Interviewer: The target is a DUF35 domain-containing protein from unclassified Elusimicrobiota.

Target sequence: MSPAAGDEILVFESRIQIPYRWSAGILGTRFFMALKEKKLLGSRCPVCGKVYLPPVQHCGNCFAACEDRWGIGPQGNLVSFTQALYKSPAQPAQNPIYGLIRLDGADTALLHLVGEVSPSDLKIGLRVEAVFAERPSGGLFDLRYFRPIR

Starting minibinder: GATADFRTYVLDEDGNQVELNVEVTIEDIDEETGEIIVTYTITKPKGKKVNLFDVIQLPEAAFIMDEEDEDDEPVVQIQIMTLSEEEFEALQQ

Modelled complex:
């Protein structure tokens, strides 16, 4: 993309390790099992009350062990969004939309697909809800995407 | 390398929505570590003050989520804060 006269360009180099490592330990397993039941379960710090989704074992503020199986959502607010604009034949034909969603009851945001909406109808702050797979397979995409509440 | 553009929407420091572009370019793959070396090219309006961590976080994660394991296991996605704010500030130096 060529910059417009009123634009600023910033360039960064970084390193990404794929796949990212998320321990599938007991918390990861419980999160995926809850998705099969169309539930979003996080964890809560008993000291400061911070609620994490996905769940974490220890609080980032207090380092206390978190309480597991904390029910969250399934509605929330769209915090930010991006649309992939693929230009390479090796990439998907569709231009997916990804959102950062702050779920009701969580103090962290969840990044996931946004569906059933065009980008022109999205606005930061919109209310959204989870859409779960009808027949779950046990993976992350049992949570298929979030959609605007209509 | 392969290039993807991400039309990205974040709030600026005043709480107003800003549209900007993040271009992700794959420069190399380090065979020893499995790391992907990428360049982010951000095109934003002048005078808009945005947190660059917020800007990169979704495009980087979206790039990662497009990875799909055809061997019938989806790639497990870590909740996608690929960089802490501290790590991002280190990259600017």
């Amino acid at each position: 993309m060529s910059p417009a006269a009123g634009d600023e360009i910033l360039v960064f180099e970084s390193r990404i390790q794929i796949p990212y490592r998320w321990s599938a330990g007991i918390l990861g397993t419980r999160f995926f099992m809850a998705l099969k039941e169309k539930k979003l379960l996080g964890s809560r710090c008993p000291v400061c009350g911070k609620v994490y989704l996905p769940p974490v074992q220890h609080c980032g503020n207090c380092f206390a062990a978190c309480e597991d199986r904390w029910g969250i959502g399934p509605q929330g607010n769209l915090v930010s969004f991006t649309q992939a604009l693929y230009k390479s034949p090796a990439q998907p034909a569709q231009n997916p939309i990804y959102g950062l969603i702050r779920l009701d009851g969580a103090d962290t945001a969840l990044l996931h697909l946004v569906g059933e909406v065009s980008p022109s109808d999205l606005k930061i702050g919109l209310r959204v809800e989870a859409v779960f797979a009808e027949r779950p397979s046990g993976g992350l995409f049992d949570l298929r995407y979030f959609r605007p509440i209509r | 390398g392969a290039t993807a553009d991400f039309r990205t929407y974040v709030l600026d420091e005043d709480g107003n929505q800003v549209e900007l572009n993040v271009e992700v370019t794959i420069e190399d793959i380090d065979e020893e570590t499995g790391e992907i070396i990428v360049t982010y090219t951000i095109t934003k309006p002048k005078g808009k003050k945005v947190n660059l961590f917020d800007v990169i976080q979704l495009p980087e994660a979206a790039f990662i989520m497009d990875e799909e394991d055809e061997d019938d296991e989806p790639v497990v996605q870590i909740q996608i804060m690929t960089l802490s704010e501290e790590e991002f500030e280190a990259l600017q130096q």

Designer: Every structure and every effect on binding here is computed, not measured.

Interviewer: Tell me what the binder substitution F6L does to affinity for the target.

Designer: It sharply lowers predicted affinity. Phe6, in the binder's first strand, rests against target Ala84. Leucine keeps that contact and adds target Tyr86, but the pose shifts and the binder's first helix loses contacts with target Tyr98 and Ile16. The flat ring may help position the binder.

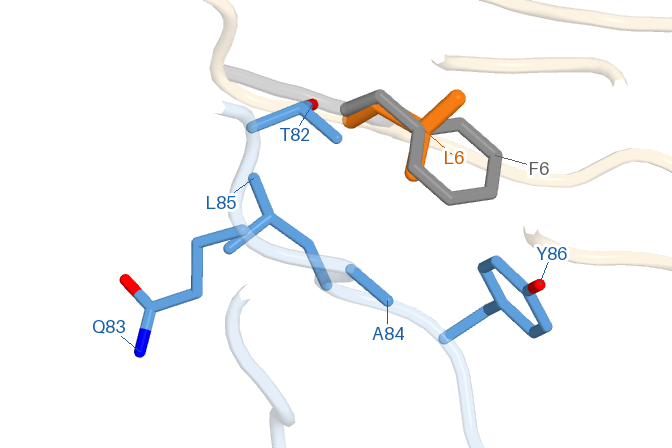
F6L near target Ala84 and Tyr86, with the old side chain gray, the new one orange and target residues blue. Each close-up shows one of several predicted models, with close polar atoms joined by dashes; the text follows the consensus of the predictions, so the two can differ.

Interviewer: Would you expect V75K to destabilise the complex?

Designer: No, predicted stability stays about the same. Neither valine nor lysine at this site in the binder's second helix makes lasting contact with the target. The parent stays.

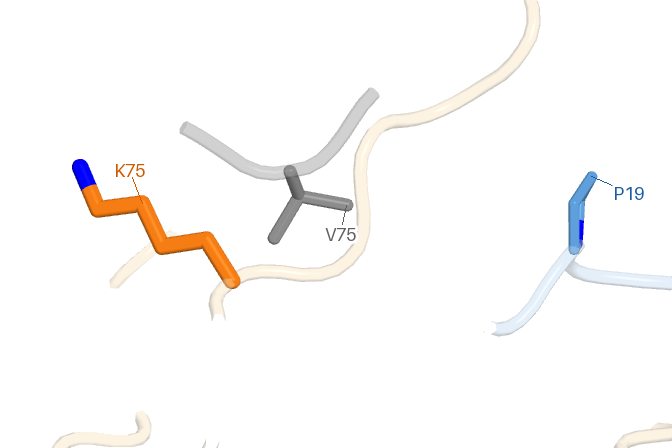
V75K with target Pro19.

Interviewer: Does F6Q retain, exceed or fall short of the parent's binding?

Designer: It is predicted to fall short. Glutamine trades the contact with target Ala84 for a hydrogen bond to target Thr82. The pose again shifts, pulling binder Leu58 off target Ser80 and Phe81. Neither an aliphatic nor a polar replacement seems to do the ring's job.

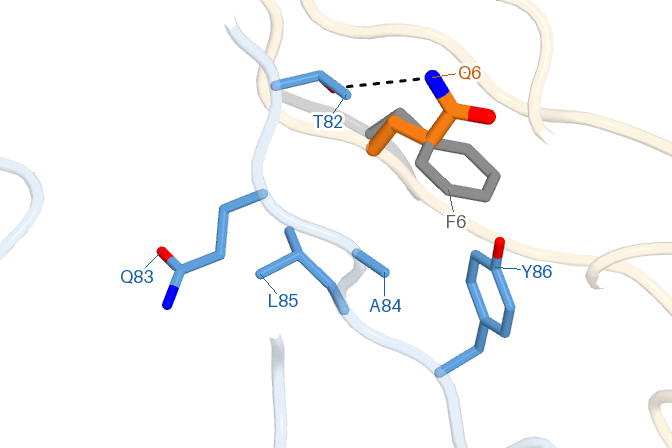
F6Q with target Thr82 through Tyr86.

Interviewer: What does Q17R/Q79N do to affinity?

Designer: Predicted affinity drops steeply, and the candidate has no reliable modelled placement. In the parent, binder Gln17 in the second strand hydrogen-bonds to target Ile124's backbone, while binder Gln79 has no consistent partner. Losing that bond could matter, but the substitutions cannot be separated.

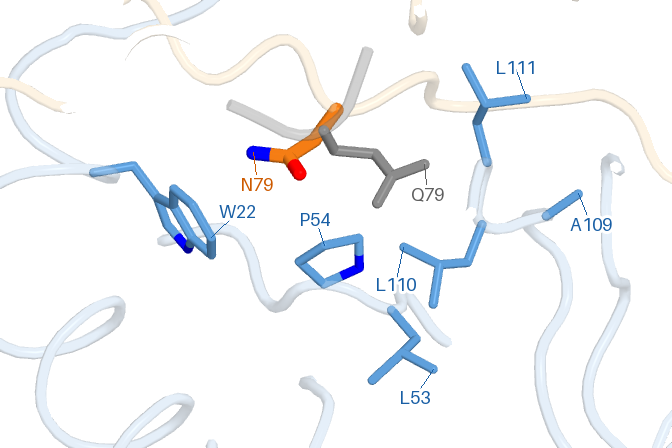
Q79N with target Trp22, Pro54 and Ala109 through Leu111.

Interviewer: Would Q17I destabilise the complex?

Designer: Yes, that is the prediction. Isoleucine still touches target Ile124 but cannot make glutamine's hydrogen bond to its backbone. Nonpolar contact alone appears insufficient here.

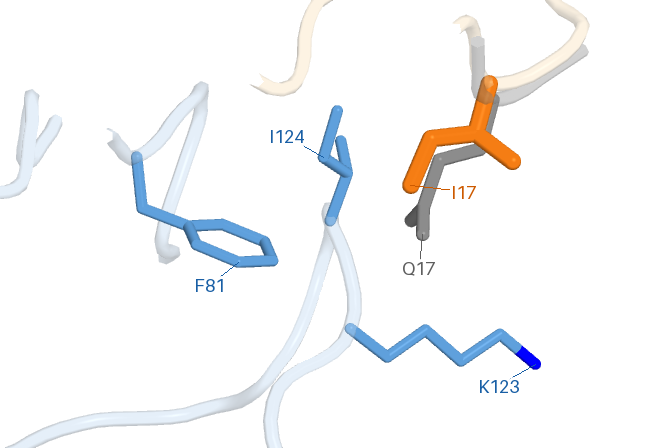
Q17I with target Phe81, Lys123 and Ile124.

Interviewer: How does I42V/A61S compare with the parent?

Designer: It roughly retains predicted binding. In the binder's third strand, Val42 keeps the backbone pairing with target Leu10 but no longer reaches target Phe12. In the first helix, Ser61 meets target Leu111 as alanine does. These modest changes seem tolerated together, but the parent stays.

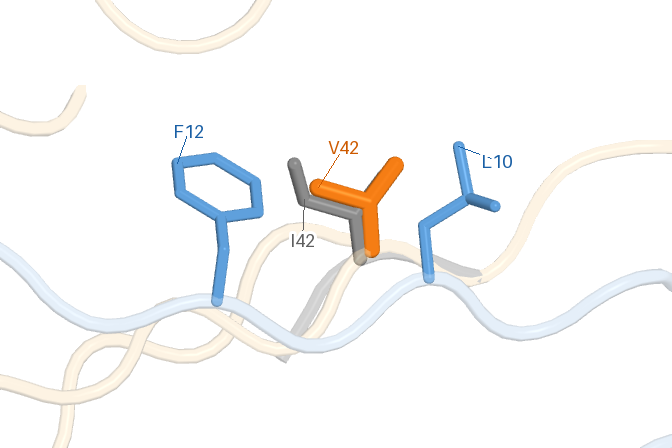
I42V with target Leu10 and Phe12.

Interviewer: Tell me what P74L/V75Y does to affinity.

Designer: It raises predicted affinity. Neither original residue in the binder's second helix holds onto the target. Now Leu74 grazes target Ile18, while Tyr75 nestles among target Phe31, Phe32, His112 and Leu140 and hydrogen-bonds to that histidine. A ring with a polar tip suits this mostly hydrophobic patch, whereas lysine finds no partner. Removing proline may also steady the helix, so neither substitution gets sole credit. This candidate becomes the parent.

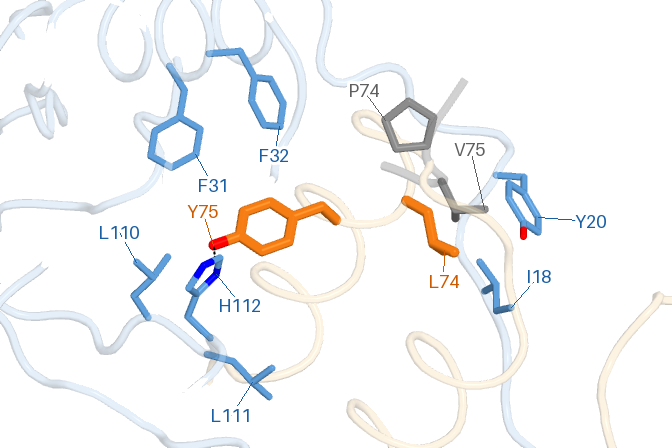
P74L/V75Y with target Ile18, Phe31, Phe32 and His112, the old binder overlaid on the new pose.

Interviewer: Would you expect T43K to destabilise the complex?

Designer: No, it is predicted to stabilise it. Thr43, in the binder's third strand, touches target Pro3 and Asp7; lysine keeps only Asp7. A positive charge plausibly suits that acidic neighbour, though no salt bridge appears. Distant contacts also change, with binder Gln77 gaining a hydrogen bond to target Tyr20's backbone, so the cause is uncertain. Lys43 joins the parent.

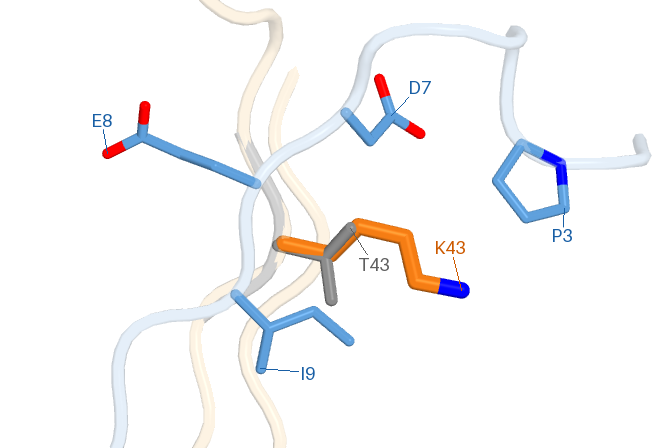
T43K with target Pro3, Asp7, Glu8 and Ile9.

Interviewer: Does D69P/L74F retain, exceed or fall short of the parent's binding?

Designer: It falls short in the prediction. In a binder loop, Pro69 loses aspartate's faint contact with target Ala90. Binder Phe74 meets target Leu140, where leucine skims target Ile18 and Tyr20. Nearby, binder Glu73 and Gln77 lose hydrogen bonds to target Ser23 and Tyr20. Either a stiffer loop or a bulkier ring could unsettle the second helix.

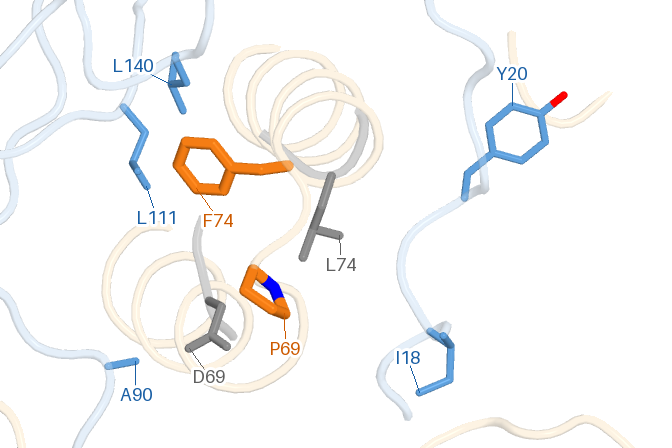
D69P/L74F with target Ile18, Tyr20, Ala90 and Leu140.

Interviewer: What does Q92F do to affinity?

Designer: It lowers predicted affinity. Gln92, in the binder's third helix, lies against target Pro19; phenylalanine meets target Trp22 instead. Binder Glu73 and Gln77 lose hydrogen bonds to target Ser23 and Trp22, perhaps costing more than the aromatic contact returns.

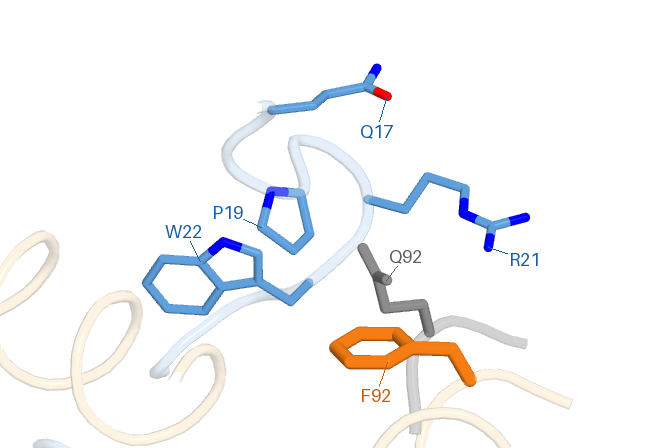
Q92F with target Pro19, Arg21 and Trp22.

Interviewer: Would E19F destabilise the complex?

Designer: Yes, severely by prediction, leaving no dependable bound arrangement. Glu19, in the binder's second strand, has no regular target partner, so its contacts do not explain this.

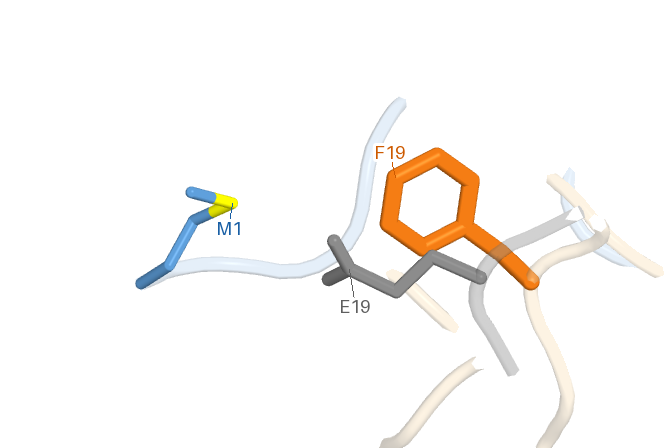
E19F with target Met1, the variant overlaid on the earlier design's pose.

Interviewer: How does I36V/E73L compare with the parent?

Designer: Its predicted binding falls far short. In the binder's third strand, Val36 preserves backbone pairing with target Ile16 and adds contact with target Ile18. In the second helix, Leu73 gives up glutamate's hydrogen bond to target Ser23 and meets target Leu140 and Phe141. Binder Asp30 also loses its salt bridge to target Arg15. Position 73 is the more drastic chemical change, but is not isolated.

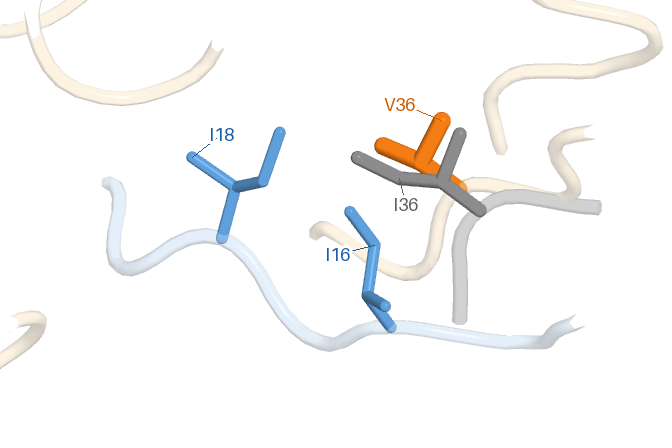
I36V with target Ile16 and Ile18.

Interviewer: Tell me what I37D does to affinity.

Designer: Predicted affinity goes down. Ile37, in the binder's third strand, lies against target Glu13 and Arg15. Aspartate forms a salt bridge with that arginine, but binder Asp30 loses its own. The bridge seemingly just changes hands, while isoleucine's packing disappears and a negative charge arrives near target Glu13.

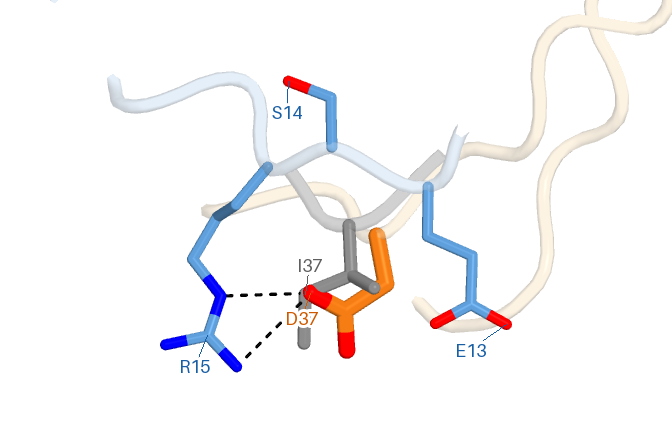
I37D with target Glu13, Ser14 and Arg15.

Interviewer: Would you expect T8N to destabilise the complex?

Designer: Yes, the model suggests so. Thr8, in the binder's first strand, both hydrogen-bonds to and presses against target Thr82. Asparagine keeps only the bond. Threonine's branched shape probably provides a closer fit and favors the strand.

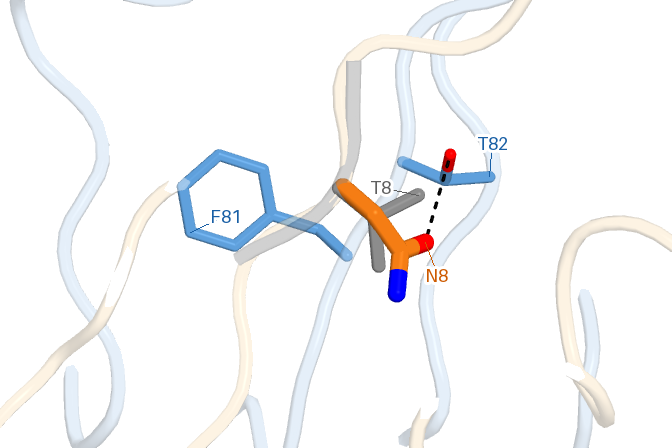
T8N with target Phe81 and Thr82.

Interviewer: Does E89W retain, exceed or fall short of the parent's binding?

Designer: It is expected to fall short. Glu89, in the binder's third helix, only brushes target Gln17. Tryptophan reaches target Phe12, but binder Glu73 and Gln77 lose their hydrogen bonds to target Ser23 and Tyr20. Accommodating the large ring may disturb the second helix.

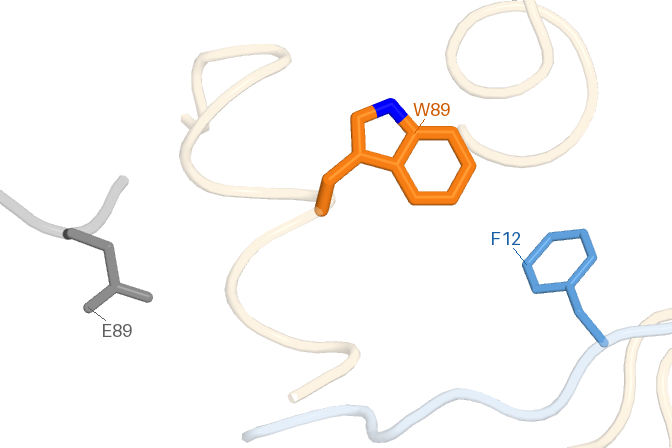
E89W with target Phe12, the old binder overlaid on the new pose.

Interviewer: What does E73I/E87Q do to affinity?

Designer: It greatly lowers predicted affinity. Binder Ile73, like leucine, exchanges the bond to target Ser23 for target Leu140 and Phe141. In the binder's third helix, Glu87 makes a salt bridge to target Lys50, hydrogen-bonds to target Tyr52 and touches target Asn61; neutral glutamine keeps none of this. Both losses could contribute.

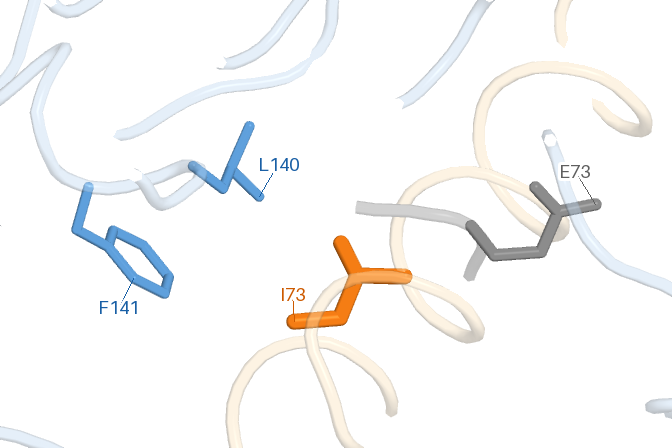
E73I with target Leu140 and Phe141, the old binder overlaid on the new pose.

Interviewer: Would E87T/Q92M destabilise the complex?

Designer: Yes, the modelled complex is less stable. Binder Thr87, shorter and uncharged, loses glutamate's partners, and binder Met92 loses glutamine's contact with target Pro19. Neither finds a lasting replacement, and their effects cannot be told apart.

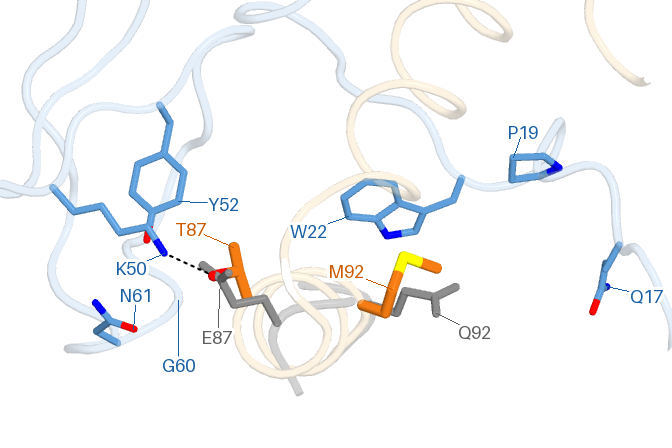
E87T/Q92M with target Pro19, Lys50, Tyr52 and Asn61.

Interviewer: Which design comes out best overall?

Designer: The one carrying T43K/P74L/V75Y, predicted to bind far better than the start, with a confidently modelled interface.

Its sequence: GATADFRTYVLDEDGNQVELNVEVTIEDIDEETGEIIVTYTIKKPKGKKVNLFDVIQLPEAAFIMDEEDEDDELYVQIQIMTLSEEEFEALQQ

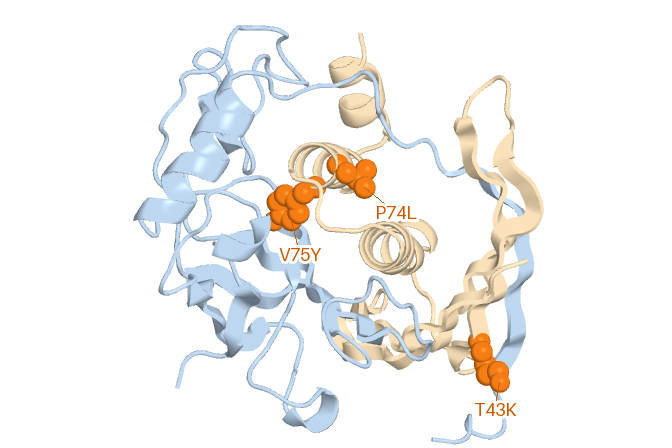
The final complex, with the target pale blue, the binder pale orange and side chains that differ from the start as orange spheres.

Interviewer: What does this target want from a binder?

Designer: The predictions favor backbone pairing along two target strand edges: the binder's first strand along target Phe81 to Leu85, and its third along target Glu8 to Ile16. On the binder, they favor an aromatic ring at 6, threonine at 8, glutamine's hydrogen-bonding amide at 17, isoleucine at 37 and lysine at 43.

Among the helices, binder Leu58, never varied, fills the patch around target Tyr98, Leu100 and Leu111. Binder Tyr75, accompanied by Leu74, supplies a ring and hydroxyl for target Phe31, Phe32 and His112. Glutamates at binder positions 73 and 87 look worth keeping for target Ser23 and Lys50, though each is only changed alongside another residue.

The predictions disfavor bulky aromatics at binder positions 19, 89 and 92, an acid at 37 competing for target Arg15, and new hydrophobic contacts that come at the cost of existing hydrogen bonds.